# Side-chain replacements in a minibinder directed at a BNR/Asp-box repeat protein

The target was a BNR/Asp-box repeat protein from Lachnospiraceae, possibly a single domain of it. Its binding site centred on an N-terminal strand available for backbone pairing, together with a largely hydrophobic stretch nearby. All structures and binding effects described here came from computation rather than measurement.

Target sequence: MEAVFYNFEKTKDGGTTWTEVNGDPFDQNMGVAEGLLFFTNDFGFAGLTYASEDFSMLYVTKDGGETFERLELPLDTVTELPSESAELGFTIEDYDYHTMPQIVDGKMEIYLQTDAMEQQGIIFQSEDNGVTWEYAGCKE

Starting minibinder, 69 residues: NEDDAGPLYALLIQLPASLSEAERAEARASVEEIARRAIEEGPELLVSARVEQSEDGPRLTYRLIFRRR

Folding the sequences together gives this model.
Amino acid sequence: MEAVFYNFEKTKDGGTTWTEVNGDPFDQNMGVAEGLLFFTNDFGFAGLTYASEDFSMLYVTKDGGETFERLELPLDTVTELPSESAELGFTIEDYDYHTMPQIVDGKMEIYLQTDAMEQQGIIFQSEDNGVTWEYAGCKE
Amino acid sequence: NEDDAGPLYALLIQLPASLSEAERAEARASVEEIARRAIEEGPELLVSARVEQSEDGPRLTYRLIFRRR
């Protein structure tokens, strides 16, 4: 496994000099970057996945990238899995690929899927810009 | 080129310089796709995004450079 290291930096002179904001934003996790999104100057997400794309992690910043913390969704509130699960023998633990957040009807949504290519998944929504997350059923 | 833009930010992705050309191409494509999606599919907060590559001895660095509003 090759080592992949991440740093978060900023520049105020057009890239001539760079200042480190965070030298270890993902707590030494060595995944492959999935995405980077900011919803405000302070609030954003970074995603890490692996070459198989059947697992990913999301990290959230609430301080403009000075710190990133692993997002934890309330899995214990999930009452039904996507219909594919019965046919394919999936359990909640198989739904470990996190899509990058998107806005749907004014709410932030993240889907948990069995890999990056799946169409079915578990929906989590936030109505408070990522402060709290609620299970909202399944995407079929 | 923005007239009163704040600082530029970069997520640096550092890999071993010993990666094969195929692995380097895959890594580069991945980072460029992140930059494209951040501008085209993400919220409007990111004004620009681009990728720069550099190599410093044993390390290969991709800078995903972006500007927040």

In the starting model, the binder's first strand paired with the target, with L8, A10, L12 and Q14 forming backbone hydrogen bonds to target T11, E9, N7 and F5, respectively. The second helix, the loop after it and the third strand reached the target's A33 to N41 segment, and binder R63 formed a salt bridge with target E9.

Each trial altered the best design so far, termed the template, and was compared with it. Residues belong to the binder unless assigned to the target.

## 1. Trial of A10V/L45G

Predicted affinity was severely compromised by A10V/L45G, and the template was kept. A10, in the first strand, had paired with target E9 and rested against target W18, while the loop residue L45 had covered target F38, F39 and T40. The variant could not be placed reliably. Either crowding by valine or loss of the leucine's hydrophobic surface could have been responsible.

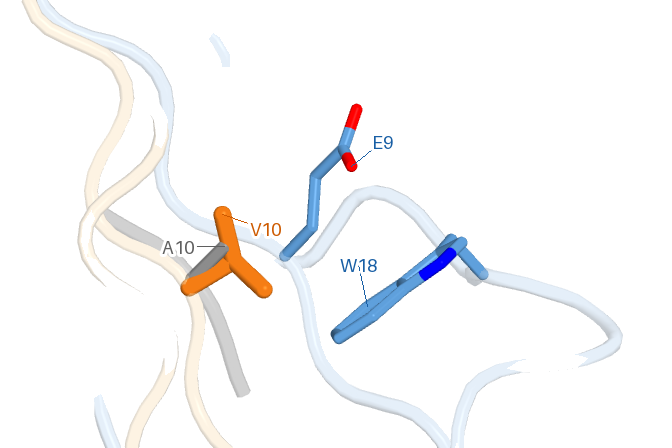
A10V beside target E9 and W18, with the old side chain in gray, the new one in orange and target residues in blue. Each close-up shows one of several predicted models, with close polar atoms joined by dashes; only those that persist from model to model count as bonds in the text.

## 2. Trial of Y9M

Y9M was predicted to make the binder bind much worse and was discarded. The tyrosine, in the first strand, had lain against target F8 and K10. No dependable complex emerged with the more flexible methionine, so the contacts could not show why it fared poorly in this template.

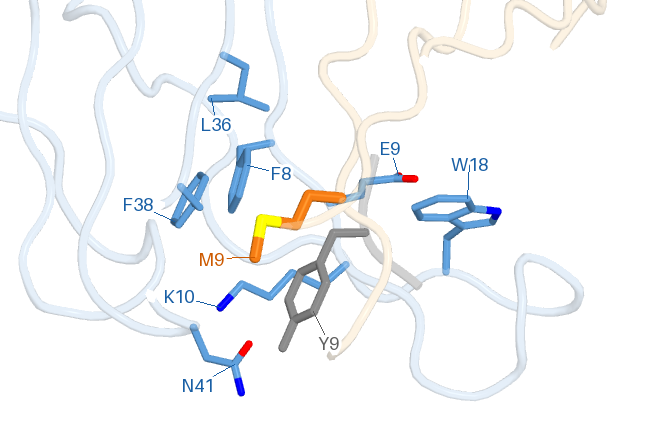
Y9M with target F8, K10, L36 and F38.

## 3. Trial of L11I

Applied to the template, L11I was predicted to be detrimental and was not retained. L11 had projected from the first strand into an aromatic cluster of target Y6, F8 and F26, and the variant's position was uncertain. Isoleucine is similarly hydrophobic but branches closer to the backbone, suggesting that shape mattered here.

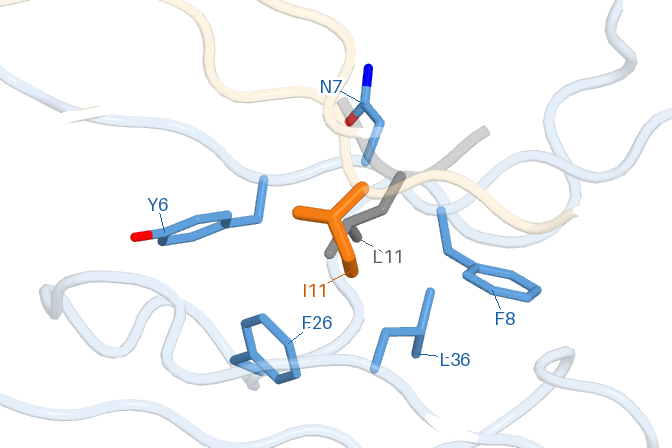
L11I among target Y6, F8 and F26.

## 4. Trial of L8Y/L11E/Q14V

L8Y/L11E/Q14V rendered the binder far less potent in the prediction and was set aside. Besides pairing through their backbones, L8 had touched target T11 and G14, and Q14 had touched target F5 and hydrogen-bonded to target N7. No trustworthy arrangement was obtained. A charge in the aromatic environment of position 11 was a plausible liability, although the three effects were not separated.

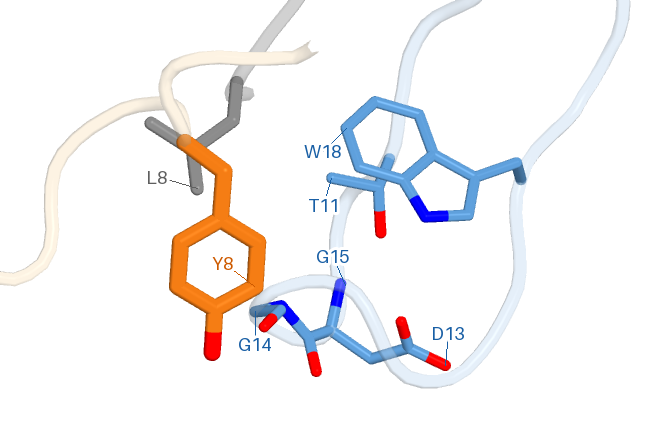
L8Y near target T11, G14 and W18, with the variant laid onto the earlier design's pose.

## 5. Trial of L12F/I13L/I34N

Predicted binding went down with L12F/I13L/I34N, leaving the template unchanged. In the first strand, L12 had contacted target N7 and E9, and I13 target Y6, while I34 in the second helix had met target A33, E34 and G35. With no reliable model of the variant complex, the effects of reshaping the strand and adding helix polarity could not be distinguished.

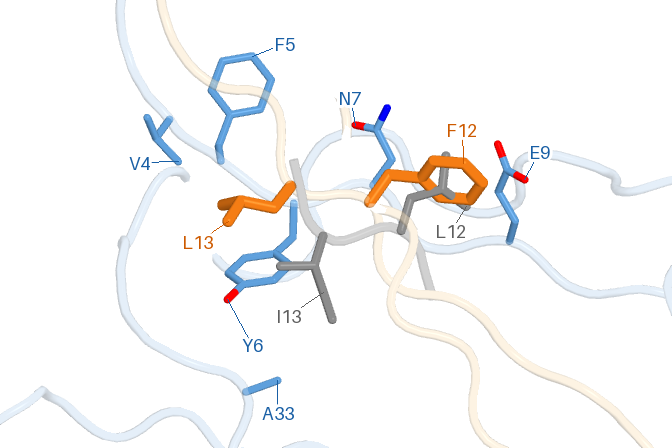
L12F and I13L alongside target Y6, N7 and E9.

## 6. Trial of L11M/P43L

L11M/P43L appeared strongly unfavorable to modelled binding and was dropped. The loop residue P43 had rested on target L37 and F39, and the variant's placement was unresolved. Methionine may have fitted the aromatic cluster less well than L11, or removing proline may have loosened the loop.

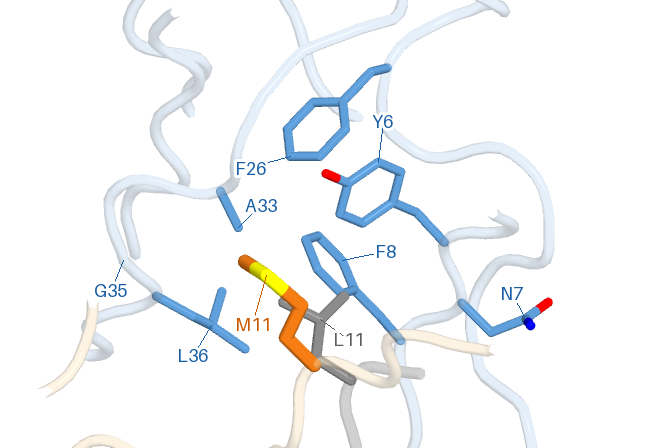
L11M among target Y6, F8 and F26.

## 7. Trial of P7T

Predicted affinity improved with P7T, which entered the template. The proline, in the loop preceding the first strand, had only grazed target T11 and K12, whereas threonine settled against target K10. Relieving proline's backbone constraint may have let this end of the strand lie more comfortably.

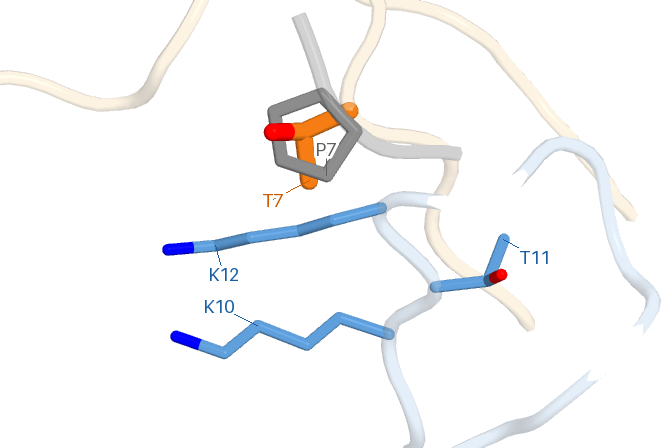
P7T beside target K10, T11 and K12.

## 8. Trial of G42F

G42F made the binder bind better in the prediction and was adopted. Glycine, in the loop after the second helix, had scarcely reached target L37; phenylalanine lay against it, probably burying exposed hydrophobic surface. Elsewhere, Y9 exchanged target K10 for target L36 and F38, hydrogen-bonding to the L36 backbone. L11 lost contact with target F8, and I34 with target G35.

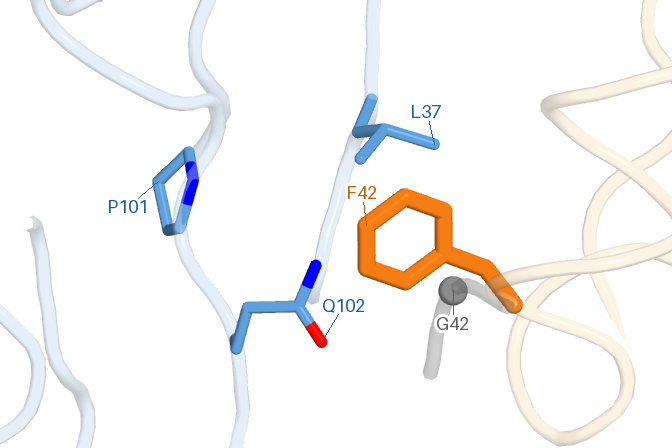
G42F near target L37, P101 and Q102.

## 9. Trial of A38M/R69Y

A38M/R69Y was predicted to be beneficial, and both replacements were carried forward. A38, in the second helix, had made no persistent contact, but the longer methionine reached target G35, L36 and L37. The terminal residue engaged the target consistently as neither arginine nor tyrosine. The new hydrophobic packing therefore offered the likelier explanation, though it was not tested alone.

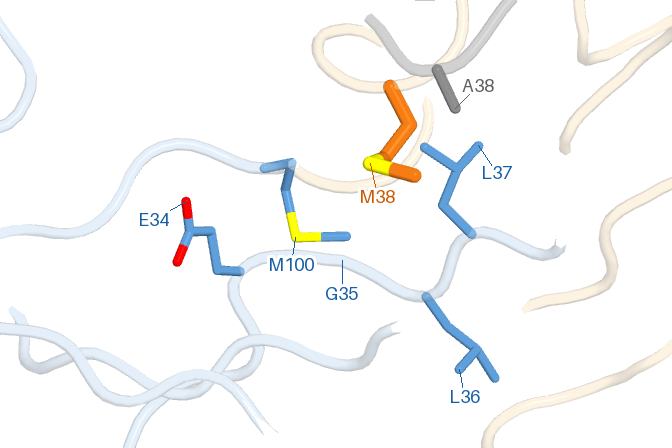
A38M beside target G35, L36 and L37.

## 10. Trial of S48G

S48G left the binder far less potent than the template in the prediction and was rejected. Neither residue at this second-strand position made lasting target contact. Nevertheless, M38 lost target L36 and L37, Y9 shifted from target L36 towards K10 and N41, and L8 gained target W18. Glycine favors strands poorly and may have weakened the sheet supporting the interface.

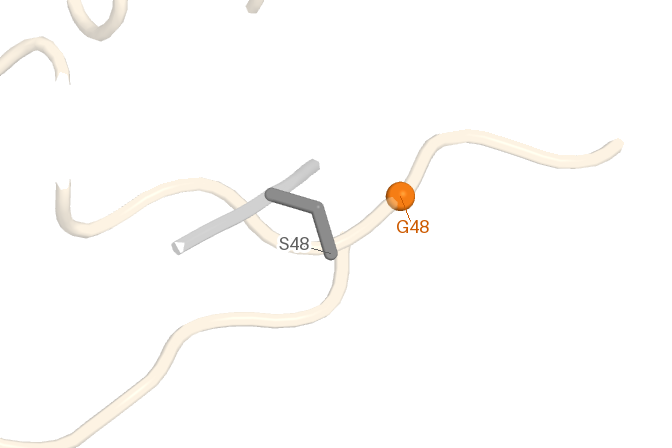
S48G, with the old binder laid onto the new pose and no target residue close enough to draw.

## 11. Trial of L8Y/L11A/F66L

Computed binding fell sharply with L8Y/L11A/F66L, and the template stood. Y8 preserved the contacts with target T11 and G14 and formed a backbone hydrogen bond to the former. In the third strand, L66 still met target L36, as F66 had. A11, however, lost target Y6 and F26 and only brushed target N7 and L36. Underfilling the aromatic cluster was the most evident possible cause, but was not isolated.

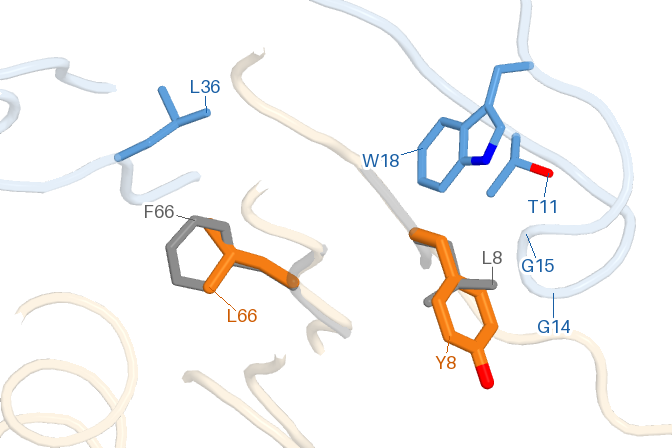
L8Y and F66L with target T11, G14, W18 and L36.

## 12. Trial of F42G

The reversion F42G seemed strongly unfavorable to predicted binding, so phenylalanine stayed. In the template, its ring covered target L37, M100 and Q102, none of which glycine held. M38 also lost target L36 and L37, and Q14 its packing on target F5, while L8 and Y9 gained the same contacts as in trial 10. Together with trial 8, this suggested that the ring anchored this side of the interface.

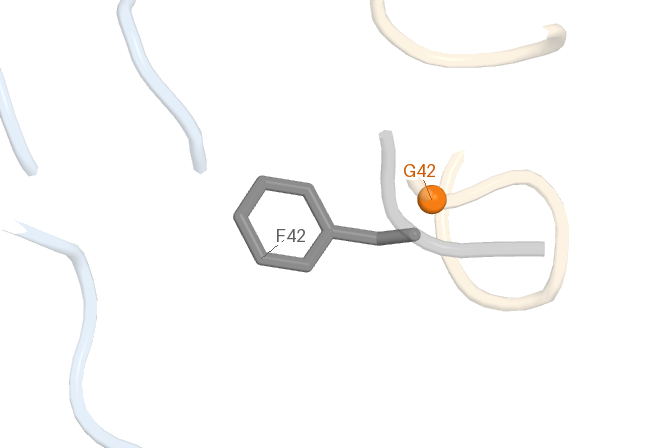
F42G, with the old binder laid onto the new pose and no target residue near enough to draw.

## 13. Trial of L11T/L12K/E41Y

Predicted affinity was greatly compromised by L11T/L12K/E41Y, which was not kept. L11 had contacted target Y6 and F26, L12 target N7 and E9, and E41, in the second helix, had hydrogen-bonded to target Q102. No convincing complex resulted. Although lysine might have complemented target E9, the variant gave up two leucines and the glutamate, and any of these losses could have mattered.

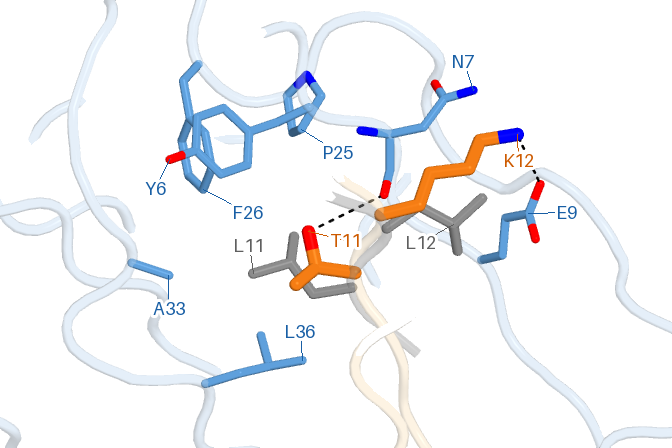
L12K and L11T near target Y6, N7, E9 and F26.

## 14. Trial of G57D

G57D was predicted to make the binder bind far worse and was discarded. This loop position had no stable target contact before or after. Y9 lost target L36, L11 target Y6, and Q14 its packing on target F5, while the gains seen in trial 10 recurred. The effect was presumably indirect, perhaps because the turn required a backbone conformation best suited to glycine.

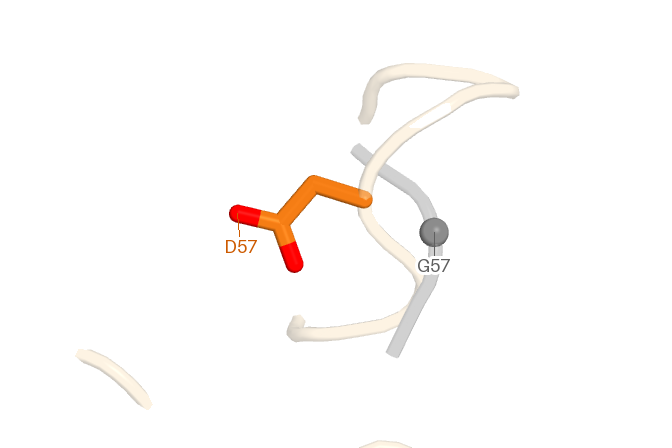
G57D, with no target residue close enough to draw.

## 15. Trial of E2D/Y9M/L15F

Applied together, E2D/Y9M/L15F were predicted to be beneficial and defined the new template. Position 2, in the first helix, remained without steady contact. M9 retained target F8 and F38 and added K10 and N41, giving up the tyrosine's packing and hydrogen bond at target L36. In the first strand, L15 had met target M1 and V4, whereas F15 spread over target M1, E2 and A3.

Q14 gained backbone pairing with target V4, P16 met that same residue, and L8 reached target W18, although M38 lost target L36. Extended strand pairing may have helped, but no single replacement could be credited. Since Y9M alone had fared badly in trial 2, its cost was either offset or dependent on context.

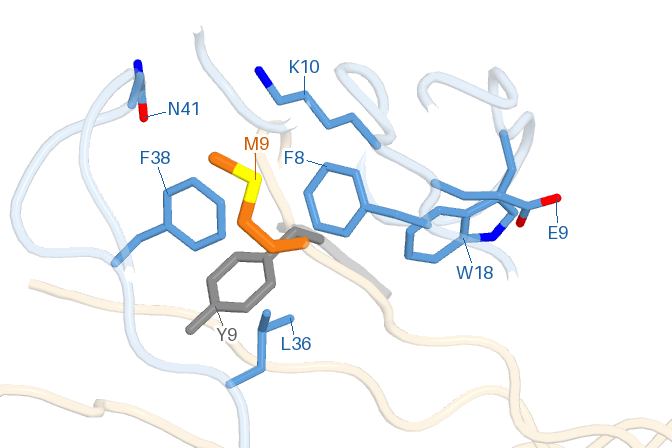
Y9M amid target F8, K10, F38 and N41.

## 16. Trial of I34N

I34N rendered the binder much less potent in the prediction and was not adopted. Isoleucine had rested on target A33; asparagine hydrogen-bonded to the backbone of target A33 and E34 and lay against the latter. A27 gained target M1, but M9 lost target N41 and E41 its bond to target Q102. The new polar bonds apparently did not repay the lost hydrophobic packing, consistent with trial 5.

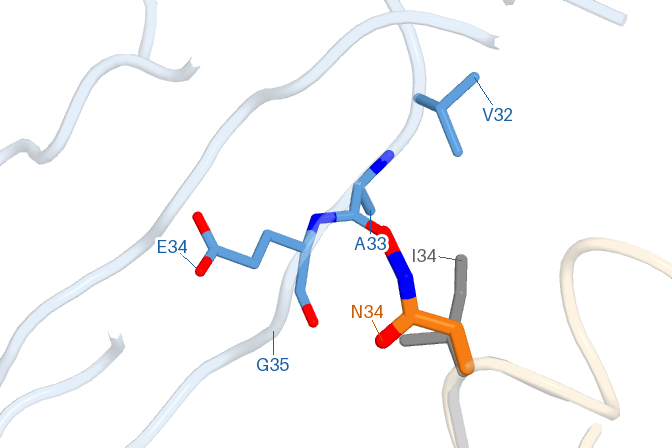
I34N beside target A33 and E34.

## 17. Trial of T7Y/R63I

Modelled binding dropped steeply with T7Y/R63I, and the template was retained. Y7 lay against target K12, which T7 had only skimmed. In the third strand, I63 lost both the salt bridge to target E9 and the packing on target W18. F15 gained target V4, and Y69 target F38 and F39, but M9 lost target N41, L11 target F26, and Q14 its pairing with target V4. Removing arginine was a plausible cause, though not separated from T7Y.

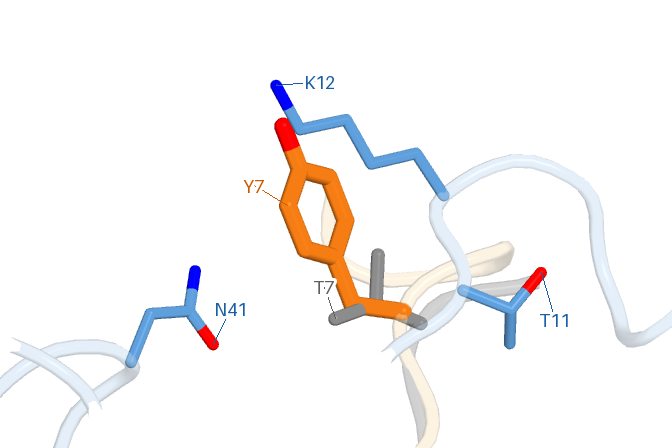
T7Y near target T11, K12 and N41.

## The resulting design and the target's preferences

The best design was that of trial 15, carrying E2D/P7T/Y9M/L15F/A38M/G42F/R69Y. Its predicted binding was far better than that of the starting design, and its interface was modelled with confidence.

Final sequence: NDDDAGTLMALLIQFPASLSEAERAEARASVEEIARRMIEEFPELLVSARVEQSEDGPRLTYRLIFRRY

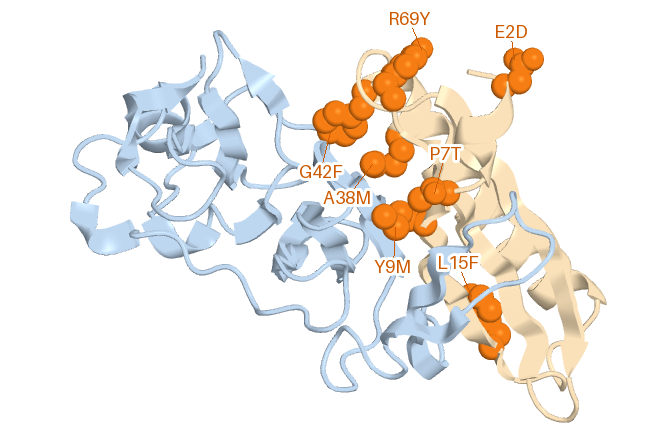
The final complex, with the target in pale blue, the binder in pale orange and side chains differing from the start as orange spheres.

The predictions favored a first strand paired along target V4 to T11 through binder positions 8, 10, 12 and 14, with leucine at position 11 against target Y6 and F26. Every variant that replaced this leucine fared worse, although only isoleucine was tested alone. Threonine was preferred to proline at position 7, while methionine at 9 and phenylalanine at 15 were supported only in combination.

On the neighboring surface, the predictions favored hydrophobic side chains: phenylalanine at 42 over target L37 and M100 to Q102, isoleucine at 34 against target A33, and probably methionine at 38. With less direct evidence, they also favored keeping L45 on target L37 and F39, and arginine at 63 for target E9 and W18. They argued against shrinking or adding polarity to the hydrophobic anchors, and against glycine at 48 or aspartate at 57, where the binder's own fold probably mattered more than any target contact.